Nanobody design against a Drosophilinae lysozyme

Target, lysozyme from Drosophilinae: MFRLLVNLASLWLLLNCISSYEVANKPVTEDCLDCLCETMSGCNSSAICVNGACGIFRITWGYWVQAGQLTLSKDTALSDDAFTNCVNDPYCAANTVQNYMYKHGQDCNNDEVIDCLDFGALHKLGNLKCRDELPYIFQKVFQRCLKAKQRQAEETVTKLIEETST

Starting binder, a nanobody numbered sequentially along its chain: EVQLQESGGGLVQAGGSLRLSCAASGRTSSTFIMGWFRQAPGKEREFVAEIRIKGGTTYYADSVKGRFTISRDNAKNTVYLQMNSLKPEDTAVYYCAASRSVFGPFDYWGQGTQVTVSS

Co-folded model of the target and the binder:
Amino acid sequence: MFRLLVNLASLWLLLNCISSYEVANKPVTEDCLDCLCETMSGCNSSAICVNGACGIFRITWGYWVQAGQLTLSKDTALSDDAFTNCVNDPYCAANTVQNYMYKHGQDCNNDEVIDCLDFGALHKLGNLKCRDELPYIFQKVFQRCLKAKQRQAEETVTKLIEETST
Amino acid sequence: EVQLQESGGGLVQAGGSLRLSCAASGRTSSTFIMGWFRQAPGKEREFVAEIRIKGGTTYYADSVKGRFTISRDNAKNTVYLQMNSLKPEDTAVYYCAASRSVFGPFDYWGQGTQVTVSS
């Protein structure tokens, strides 16, 4: 019981940190999350509800329900503000995205791989319509972000090679 | 590249206050989170507080909630840690840190500033 209480607080933090169990339930990479929030809100942690979409990932009530209705520790799914409290908190919102993609991950572009391109389509269009054409501006911003992340990773590897060779 | 420089550390009596500063320079536009960590002698580095650059959302370790406040100067690339009601167990080297990712890990670290709380 004493160890369970400590583990509950640590478990919430571990949903946002690396662990072997929670990594198995987190299909969306950090780079992919960065590009999702950049495309949806510019990664603004204080983004408010506009037209029914809330927070850093612009999550709707229906999306939140399909992701399993995650809540902050102070709330239950029946609390009046459970939805907005969760999705307006960046960590609870990120966990909501992870749960949504774990539950509804599918090949939206028919390339036989489930990856960040599919998570972008799922996030923007929903799990029933993710095979539909993405809005041009969303696709352009999202793919530009992903290409920038790839270039950054390549530059880091190149710099490490140069530093270790001197 | 982001460079971080801490200042404001020193010696203070228990119950006292200090304000740490962290000035960020270089490619600061790629930074999403800034925060503070601390390391006491013989202990692992531990999280203290963080602030999200866009939107200003803050998080605190349980050991400092209600006593410490992280803030950011909107006009400058500077983050502050206001430490009130200081205790001897707050004695540590305090490090400023920054992340290029919305959810970590922290990629950039300052050199650290010593805070010593005497009884």
């Amino acid at each position: 019981m004493f160890r369970l209480l400590v583990n509950l607080a640590s478990l919430w933090l571990l949903l946002n940190c690396i662990s072997s169990y929670e990594v198995a339930n987190k299909p969306v990479t950090e780079d992919c999350l960065d590009c999702l929030c950049e495309t949806m809100s510019g990664c603004n942690s204080s983004a408010i509800c506009v037209n029914g979409a809330c927070g850093i990932f612009r999550i709707t009530w229906g999306y939140w329900v399909q992701a399993g209705q995650l809540t902050l520790s102070k709330d239950t799914a029946l609390s009046d503000d459970a939805f907005t409290n969760c999705v307006n908190d960046p960590y609870c919102a990120a966990n909501t995205v992870q749960n949504y993609m774990y539950k509804h991950g599918q090949d939206c572009n028919n390339d036989e791989v489930i990856d960040c391109l599919d998570f972008g389509a799922l996030h923007k269009l929903g799990n029933l319509k993710c095979r539909d054409e993405l809005p041009y501006i969303f696709q352009k911003v999202f793919q530009r972000c992903l290409k920038a992340k790839q270039r950054q990773a390549e530059e880091t590897v190149t710099k490490l090679i140069e530093e270790t060779s001197t | 590249e982001v460079q971080l420089q801490e200042s404001g550390g020193g010696l203070v009596q228990a119950g006292g206050s200090l304000r740490l500063s962290c000035a960020a320079s270089g490619r600061t536009s790629s930074t999403f989170i800034m925060g503070w960590f601390r390391q006491a002698p013989g202990k692992e580095r531990e999280f203290v507080a963080e602030i999200r650059i866009k939107g200003g959302t803050t998080y605190y370790a349980d050991s400092v909630k209600g006593r410490f406040t992280i803030s950011r100067d909107n006009a400058k690339n500077t983050v502050y840690l206001q430490m009130n009601s200081l205790k001897p167990e707050d004695t540590a080297v305090y490090y400023c840190a920054a992340s290029r990712s919305v959810f970590g890990p922290f990629d950039y670290w300052g050199q650290g500033t010593q805070v010593t709380v005497s009884s």

The structures and binding effects described here may be plausible, but all are computed predictions and none is a measurement.

Mutant 1. The predicted binding call for V102Y, in the binder's CDR3, is an improvement over the template (the best design so far, here the starting binder). V102 makes a backbone hydrogen bond to the target's D34 and rests against D34 and C37 in a helix and C43 in a loop. Y102 keeps the same bond and the same neighbours. A larger, flat side chain may cover this patch more fully, but the contacts themselves do not explain the gain. V102Y is carried forward into the template.

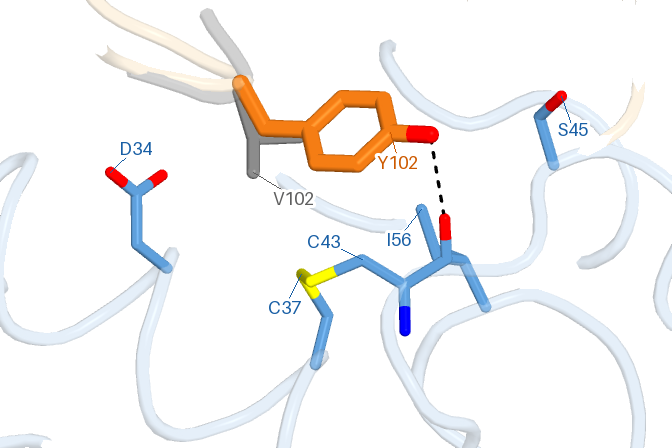
V102Y beside target residues D34, C37, C43, S45 and I56, with the old side chain in gray, the new one in orange and the target's residues in blue. Here and below, any dashes link polar atoms that lie close in one sampled model; some don't hold up in repeat predictions, and the text doesn't count them.

Mutant 2. R100T versus the template in predicted binding gives a large advantage to the template. R100, in CDR3, only grazes the target's D34 and K149 at this stage, yet with a short, uncharged threonine in its place the binder cannot be placed reliably on the target. Such light contacts do not account for so large a loss. The template keeps R100.

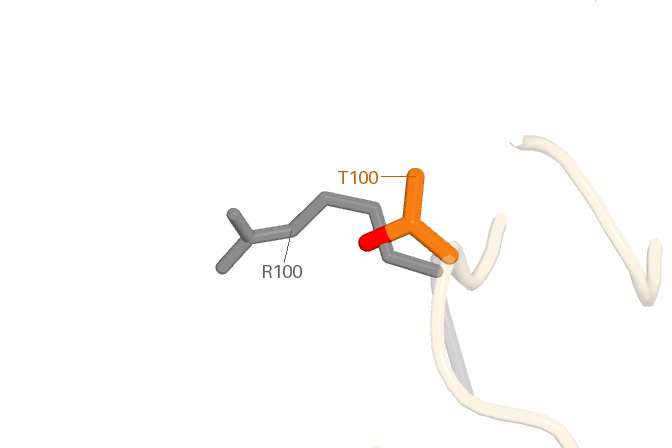
R100T laid onto the earlier design's pose, with no target residue close enough to be drawn.

Mutant 3. Following K54Y, the target is predicted to be bound far worse than by the template. K54, in CDR2, hydrogen-bonds to the backbone of the target's G42, while its own backbone bonds to S45, including a main-chain to main-chain link. The tyrosine mutant has no dependable pose from which to read new contacts. A rigid ring may be unable to lie along this target loop as a slender, flexible lysine does. The change is dropped.

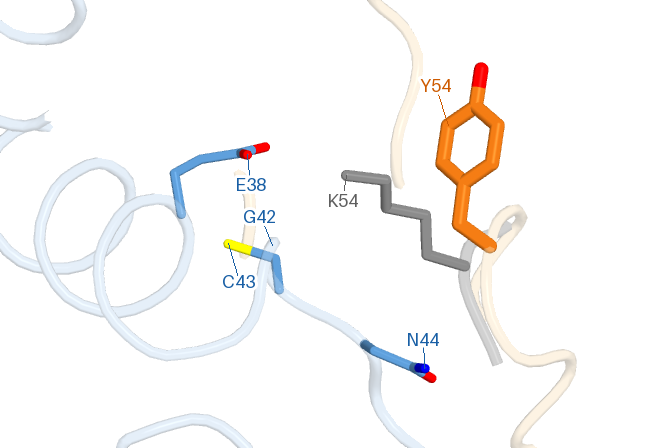
K54Y laid onto the earlier design's pose, near target residues E38, G42, C43 and N44.

Mutant 4. For R52W, the predicted call is improved binding relative to the template. R52, in CDR2, lies against the target's S45 and P90 and hydrogen-bonds to Y91. W52 preserves all of this and adds close contact with the target's I56 and Y91. Tryptophan probably suits the site because it offers a broad nonpolar face to the isoleucine, proline and tyrosine while retaining a hydrogen-bond donor. CDR3 also adjusts: the binder's F103 gains contact with the target's E30 and D34 and leaves P90, and the binder's S101 loses its hydrogen bond to D34. R52W joins V102Y in the template.

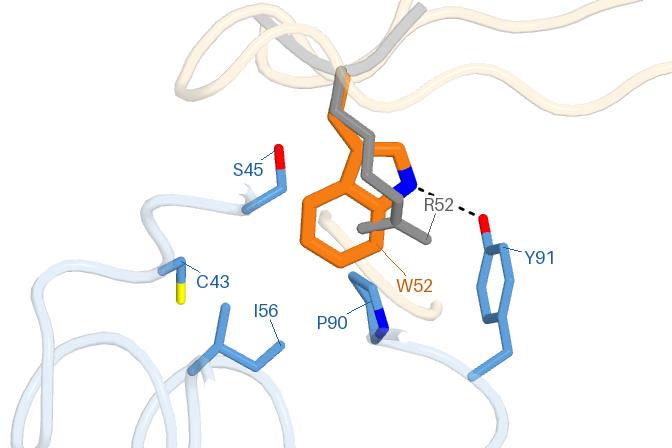
R52W among target residues C43, S45, I56, P90 and Y91.

Mutant 5. Between F32K and the template, the predicted binding advantage goes to the mutant. F32, in CDR1, only skims the target's helical E38, and a phenyl ring has little to offer a carboxylate. K32 forms a salt bridge with it. Elsewhere, the binder's R100 gains a hydrogen bond to the target's T156. The new charge pair is the likeliest source of the improvement, since it turns a nearly idle position into a partner for an acidic residue. The template now carries V102Y, R52W and F32K.

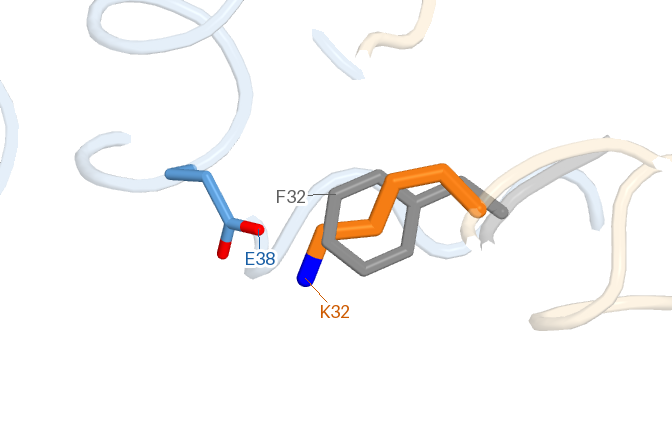
F32K next to the target's E38.

Mutant 6. After Y108L, the target is expected to be bound about as well as by the template. Position 108 lies at the end of CDR3, and neither tyrosine nor leucine holds a lasting contact with the target, which probably explains why the ring is dispensable. The hydrogen bond from the binder's R100 to the target's T156 disappears at no evident cost. With nothing gained, the template keeps Y108.

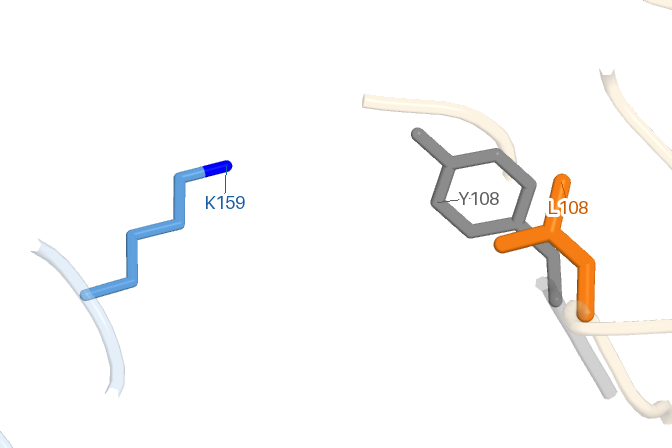
Y108L with the target's K159.

Mutant 7. The predicted call for Y102V, a return to the starting residue, is weakened binding relative to the template. In the current template, Y102 lies against the target's D34, E38 and C43 and hydrogen-bonds to E38, in addition to its backbone bond to D34. Valine retains only the backbone bond and the contact with C43. The binder's E50 also stops pressing against the target's Y91, and R100 loses its bond to T156. This agrees with mutant 1 and suggests that tyrosine is useful for its reach across the patch and, in this template, for its polar tip. Y102 stays.

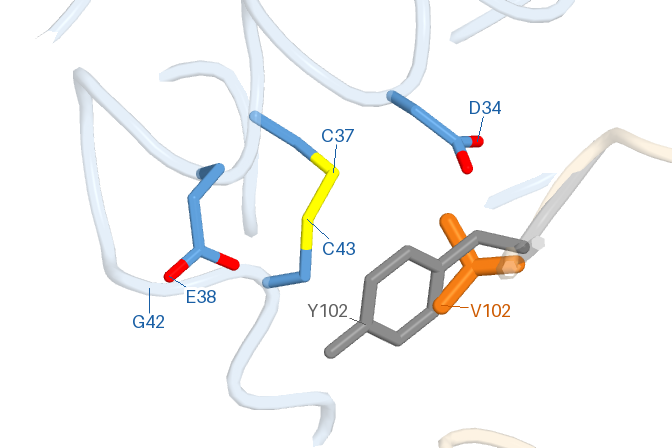
Y102V beside target residues D34, C37, E38, G42 and C43.

Mutant 8. Y59D against the template leaves the predicted binding advantage with the template. Y59, in CDR2, hydrogen-bonds to the target's D89 and leans on both D89 and Y91. D59 loses D89 and makes only glancing contact with Y91. Aspartate is shorter, has no ring and carries the same charge as D89, so it is probably a poor substitute in both shape and chemistry. The binder's T57 gains contact with the target's P90, while R100 loses its hold on Q152 and T156. The change is not kept.

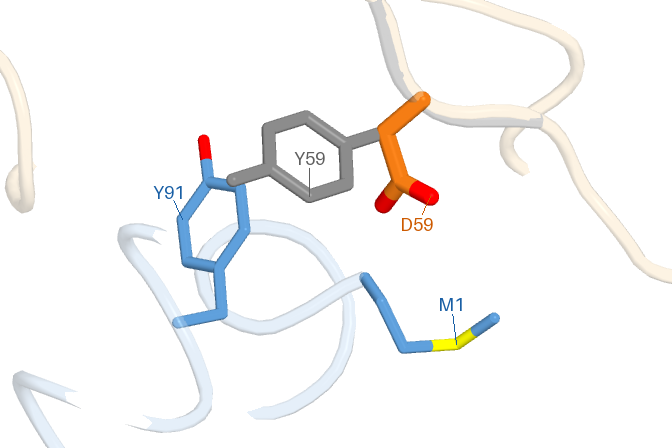
Y59D, with the old binder laid onto the new pose, near target residues M1 and Y91.

Mutant 9. With F103R, the target is predicted to be bound much worse than by the template. F103, in CDR3, sits in a pocket formed by the target's E30, L33, D34, I56, F57, Y91 and A94, and its backbone hydrogen-bonds to D34. The arginine mutant yields no trustworthy arrangement of the complex. Although E30 and D34 are acidic, the rest of the pocket is largely hydrophobic, and replacing a fitted ring with a flexible, charged side chain is probably costly there. F103 remains.

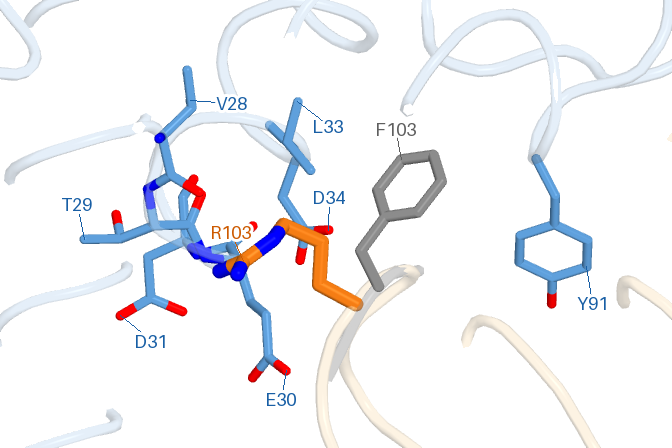
F103R laid onto the earlier design's pose, near target residues V28, T29, E30, D31, L33, D34 and Y91.

Mutant 10. For R100G, the predicted binding call is essentially unchanged relative to the template. R100 now reaches a helix near the target's C-terminus, where it touches Q152, forms a salt bridge with E155 and hydrogen-bonds to T156. Glycine makes no persistent contact at all. The tie suggests that these interactions add little net binding, perhaps because water competes for them and a long side chain must give up freedom to form them. The template is left as it is.

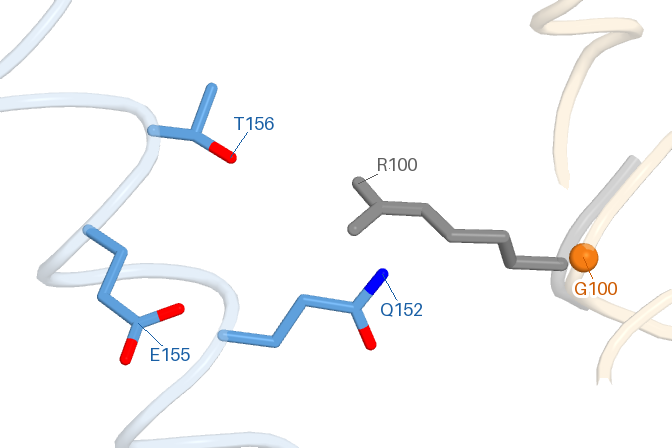
R100G near target residues Q152, E155 and T156.

Mutant 11. Comparing F103M with the template gives the template a large predicted binding advantage. Methionine keeps the backbone bond to the target's D34, stays in contact with E30, L33, F57, Y91 and A94, and adds P90. It loses the close fit that phenylalanine has against D34 and I56, and in CDR2 the backbone of the binder's G56 loses its hydrogen bond to the target's S45. Hydrophobicity alone appears insufficient: the pocket probably needs the breadth and rigidity of a ring. The change is discarded.

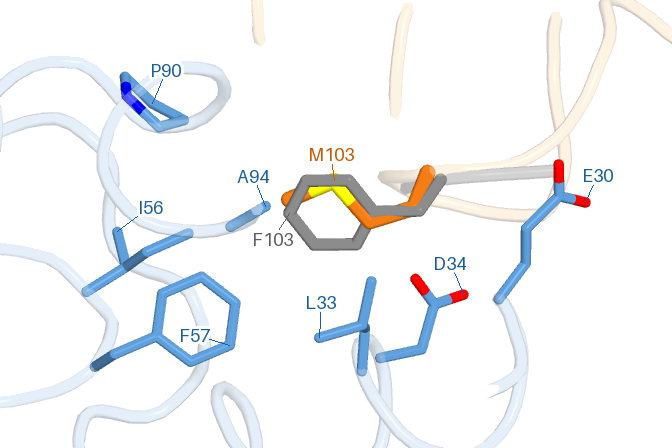
F103M among target residues E30, L33, D34, I56, F57, P90 and A94.

Mutant 12. Following Y102K, the target is expected to be bound far worse than by the template. Lysine retains the backbone bond to the target's D34 and the contact with C43, and adds a hydrogen bond to the C43 backbone. It gives up tyrosine's close contact with D34 and E38 and its hydrogen bond to E38. The salt bridge from the binder's K32 to E38 also goes, as does the bond from R100 to T156. Despite the nearby acids, lysine forms no salt bridge here. A second positive charge may disturb K32, which could explain why lysine fares worse than valine. Y102 is retained.

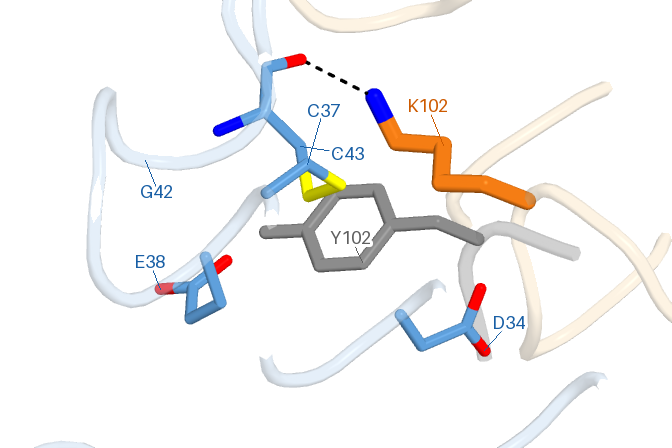
Y102K beside target residues D34, C37, E38, G42 and C43.

Mutant 13. The predicted call for G104Y is greatly weakened binding relative to the template. G104 follows F103 in CDR3 and just brushes the target's E30. With tyrosine there, no reliable binding pose emerges. Glycine takes up little room and allows backbone angles that other residues resist, so a bulky replacement may crowd the target helix or distort the loop that presents F103. The template keeps G104.

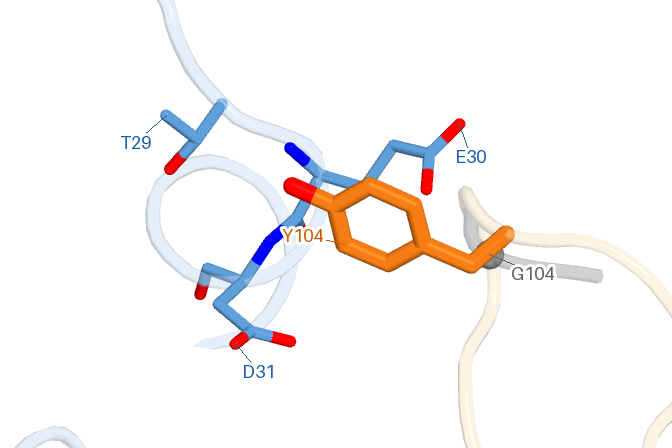
G104Y laid onto the earlier design's pose, near target residues T29, E30 and D31.

Mutant 14. E50Y versus the template in predicted binding comes out heavily in the template's favor. E50, in CDR2, touches and hydrogen-bonds to the target's Y91, and Y50 does likewise. The differences lie elsewhere. The binder's W52 loses its close fit against Y91 and gains contact with C43, while K54 and G56 lose backbone hydrogen bonds to the target's S45. New salt bridges, from the binder's R27 to the target's E155 and from K54 to E38, do not make up for this. The larger residue seems to push CDR2 out of position, and the change is rejected.

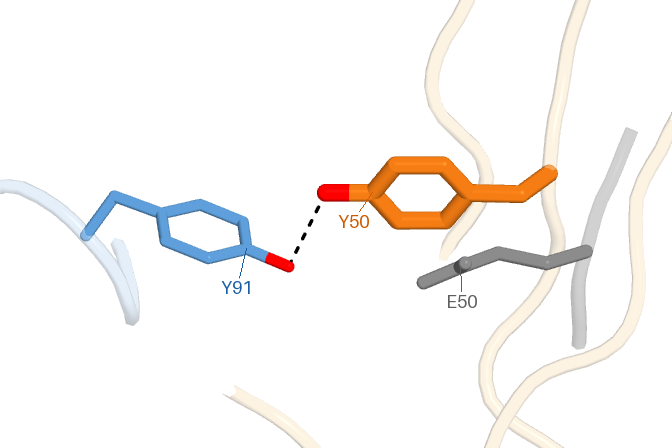
E50Y next to the target's Y91.

Mutant 15. After G104L, the target is predicted to be bound worse than by the template. Leucine rests against the target's E30, which glycine only brushes, and the binder's S101 regains its hydrogen bond to D34. However, the binder's F103 loses contact with the target's I56, and R100 with Q152. The loss is smaller than with tyrosine, but both results suggest that a side chain at 104 interferes with the seating of CDR3. G104 stays.

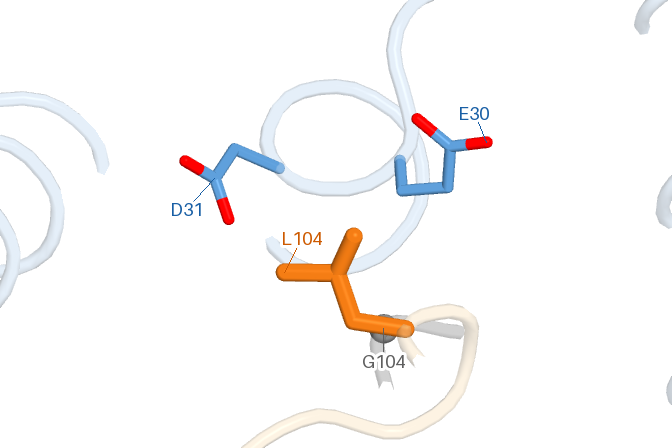
G104L near target residues E30 and D31.

Mutant 16. For R100T, now made in the current template, the predicted binding call is roughly unchanged. Threonine gives up arginine's contacts with the target's Q152, E155 and T156 and only grazes K149. The salt bridge between the binder's K32 and the target's E38 is also absent, so that pair is apparently not essential. The tie matches R100G but contrasts with the large loss from the same change in mutant 2. R52W and F32K have been added since, and may make the binder more tolerant here, though neither is tested separately for this effect. The template keeps R100.

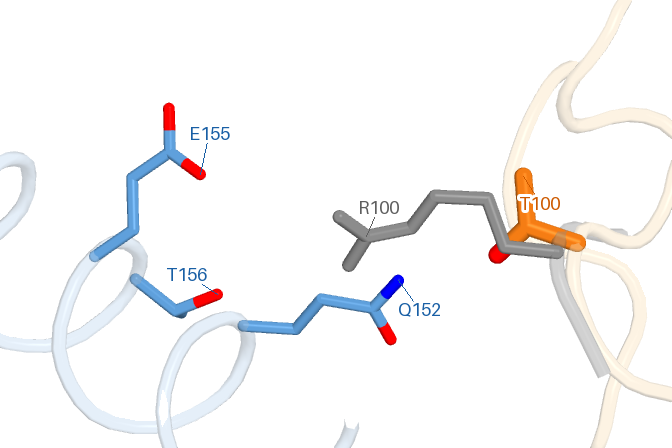
R100T near target residues Q152, E155 and T156.

Mutant 17. Setting G55N against the template gives a large predicted binding advantage to the template. G55, in CDR2, lightly touches the target loop at N44, S45 and S46. N55 hydrogen-bonds to N44 and S45, the binder's T57 settles against S45, and Y59 and F103 both gain contact with the target's P90. In exchange, the binder's K54 loses its backbone bonds to S45, and W52 its close fit against Y91. As with E50Y, the added contacts appear to be worth less than the CDR2 arrangement they displace. The change is not adopted.

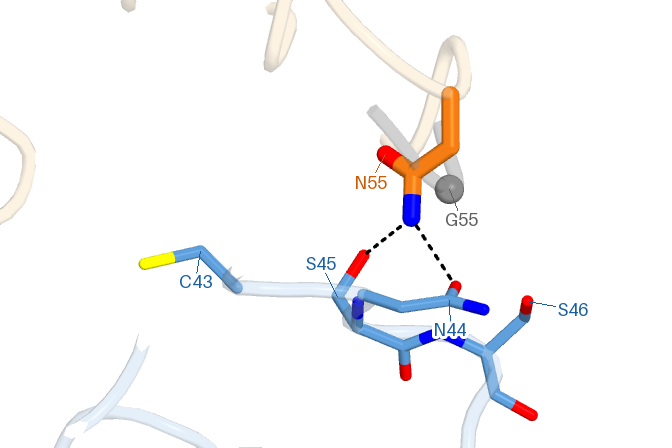
G55N beside target residues C43, N44, S45 and S46.

Mutant 18. With F103L, the target is expected to be bound far worse than by the template. Phenylalanine spans the target's pocket, touching L33, I56, F57, Y91 and A94 among others, whereas the leucine mutant has no pose that can be trusted. Leucine is hydrophobic, but it is smaller and not flat. Together with the arginine and methionine results, this points to a need for the shape of the aromatic ring. F103 is retained.

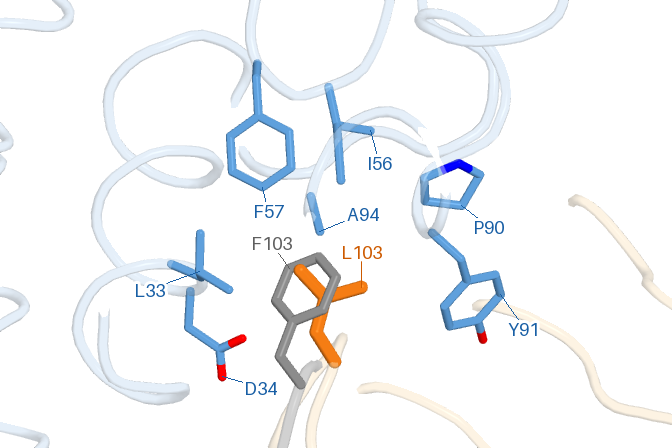
F103L laid out among target residues L33, D34, I56, F57, P90, Y91 and A94.

The best design overall is mutant 5, which carries F32K, R52W and V102Y. It is predicted to bind far better than the starting binder, and its interface is modelled with confidence.

Final binder: EVQLQESGGGLVQAGGSLRLSCAASGRTSSTKIMGWFRQAPGKEREFVAEIWIKGGTTYYADSVKGRFTISRDNAKNTVYLQMNSLKPEDTAVYYCAASRSYFGPFDYWGQGTQVTVSS

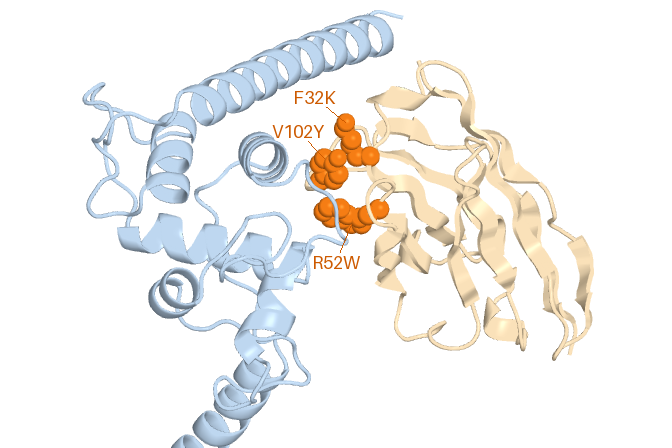
The whole final complex, with the target in pale blue, the binder in pale orange and the side chains that differ from the start as orange spheres.

The predictions favor a binder that meets this target with aromatic side chains at positions 52, 59, 102 and 103. F103 fills the pocket lined by the target's L33, I56, F57, Y91 and A94, and none of its tested replacements comes close. Tyrosine is preferred at 102, where it covers the target's D34, E38 and C43, and at 59, where it meets D89 and Y91. Tryptophan at 52 combines nonpolar contact with a hydrogen bond to the target's Y91, and lysine at 32 gives the target's E38 a charged partner.

The predictions also favor leaving the shape of the loops intact. That means keeping the binder's E50 against the target's Y91, K54 along the target's G42 to S45 loop, and glycine at 55 and 104. The changes to avoid are added bulk at these positions, a positive charge at 102 or 103, a nonaromatic residue at 103 and an acid at 59. Positions 100 and 108 tolerate the changes tried in the final template, although 100 is sensitive in an earlier one. New hydrogen bonds or salt bridges bring no predicted benefit when they come at the expense of CDR2's backbone bonds to the target's S45 and the fit of W52 against Y91.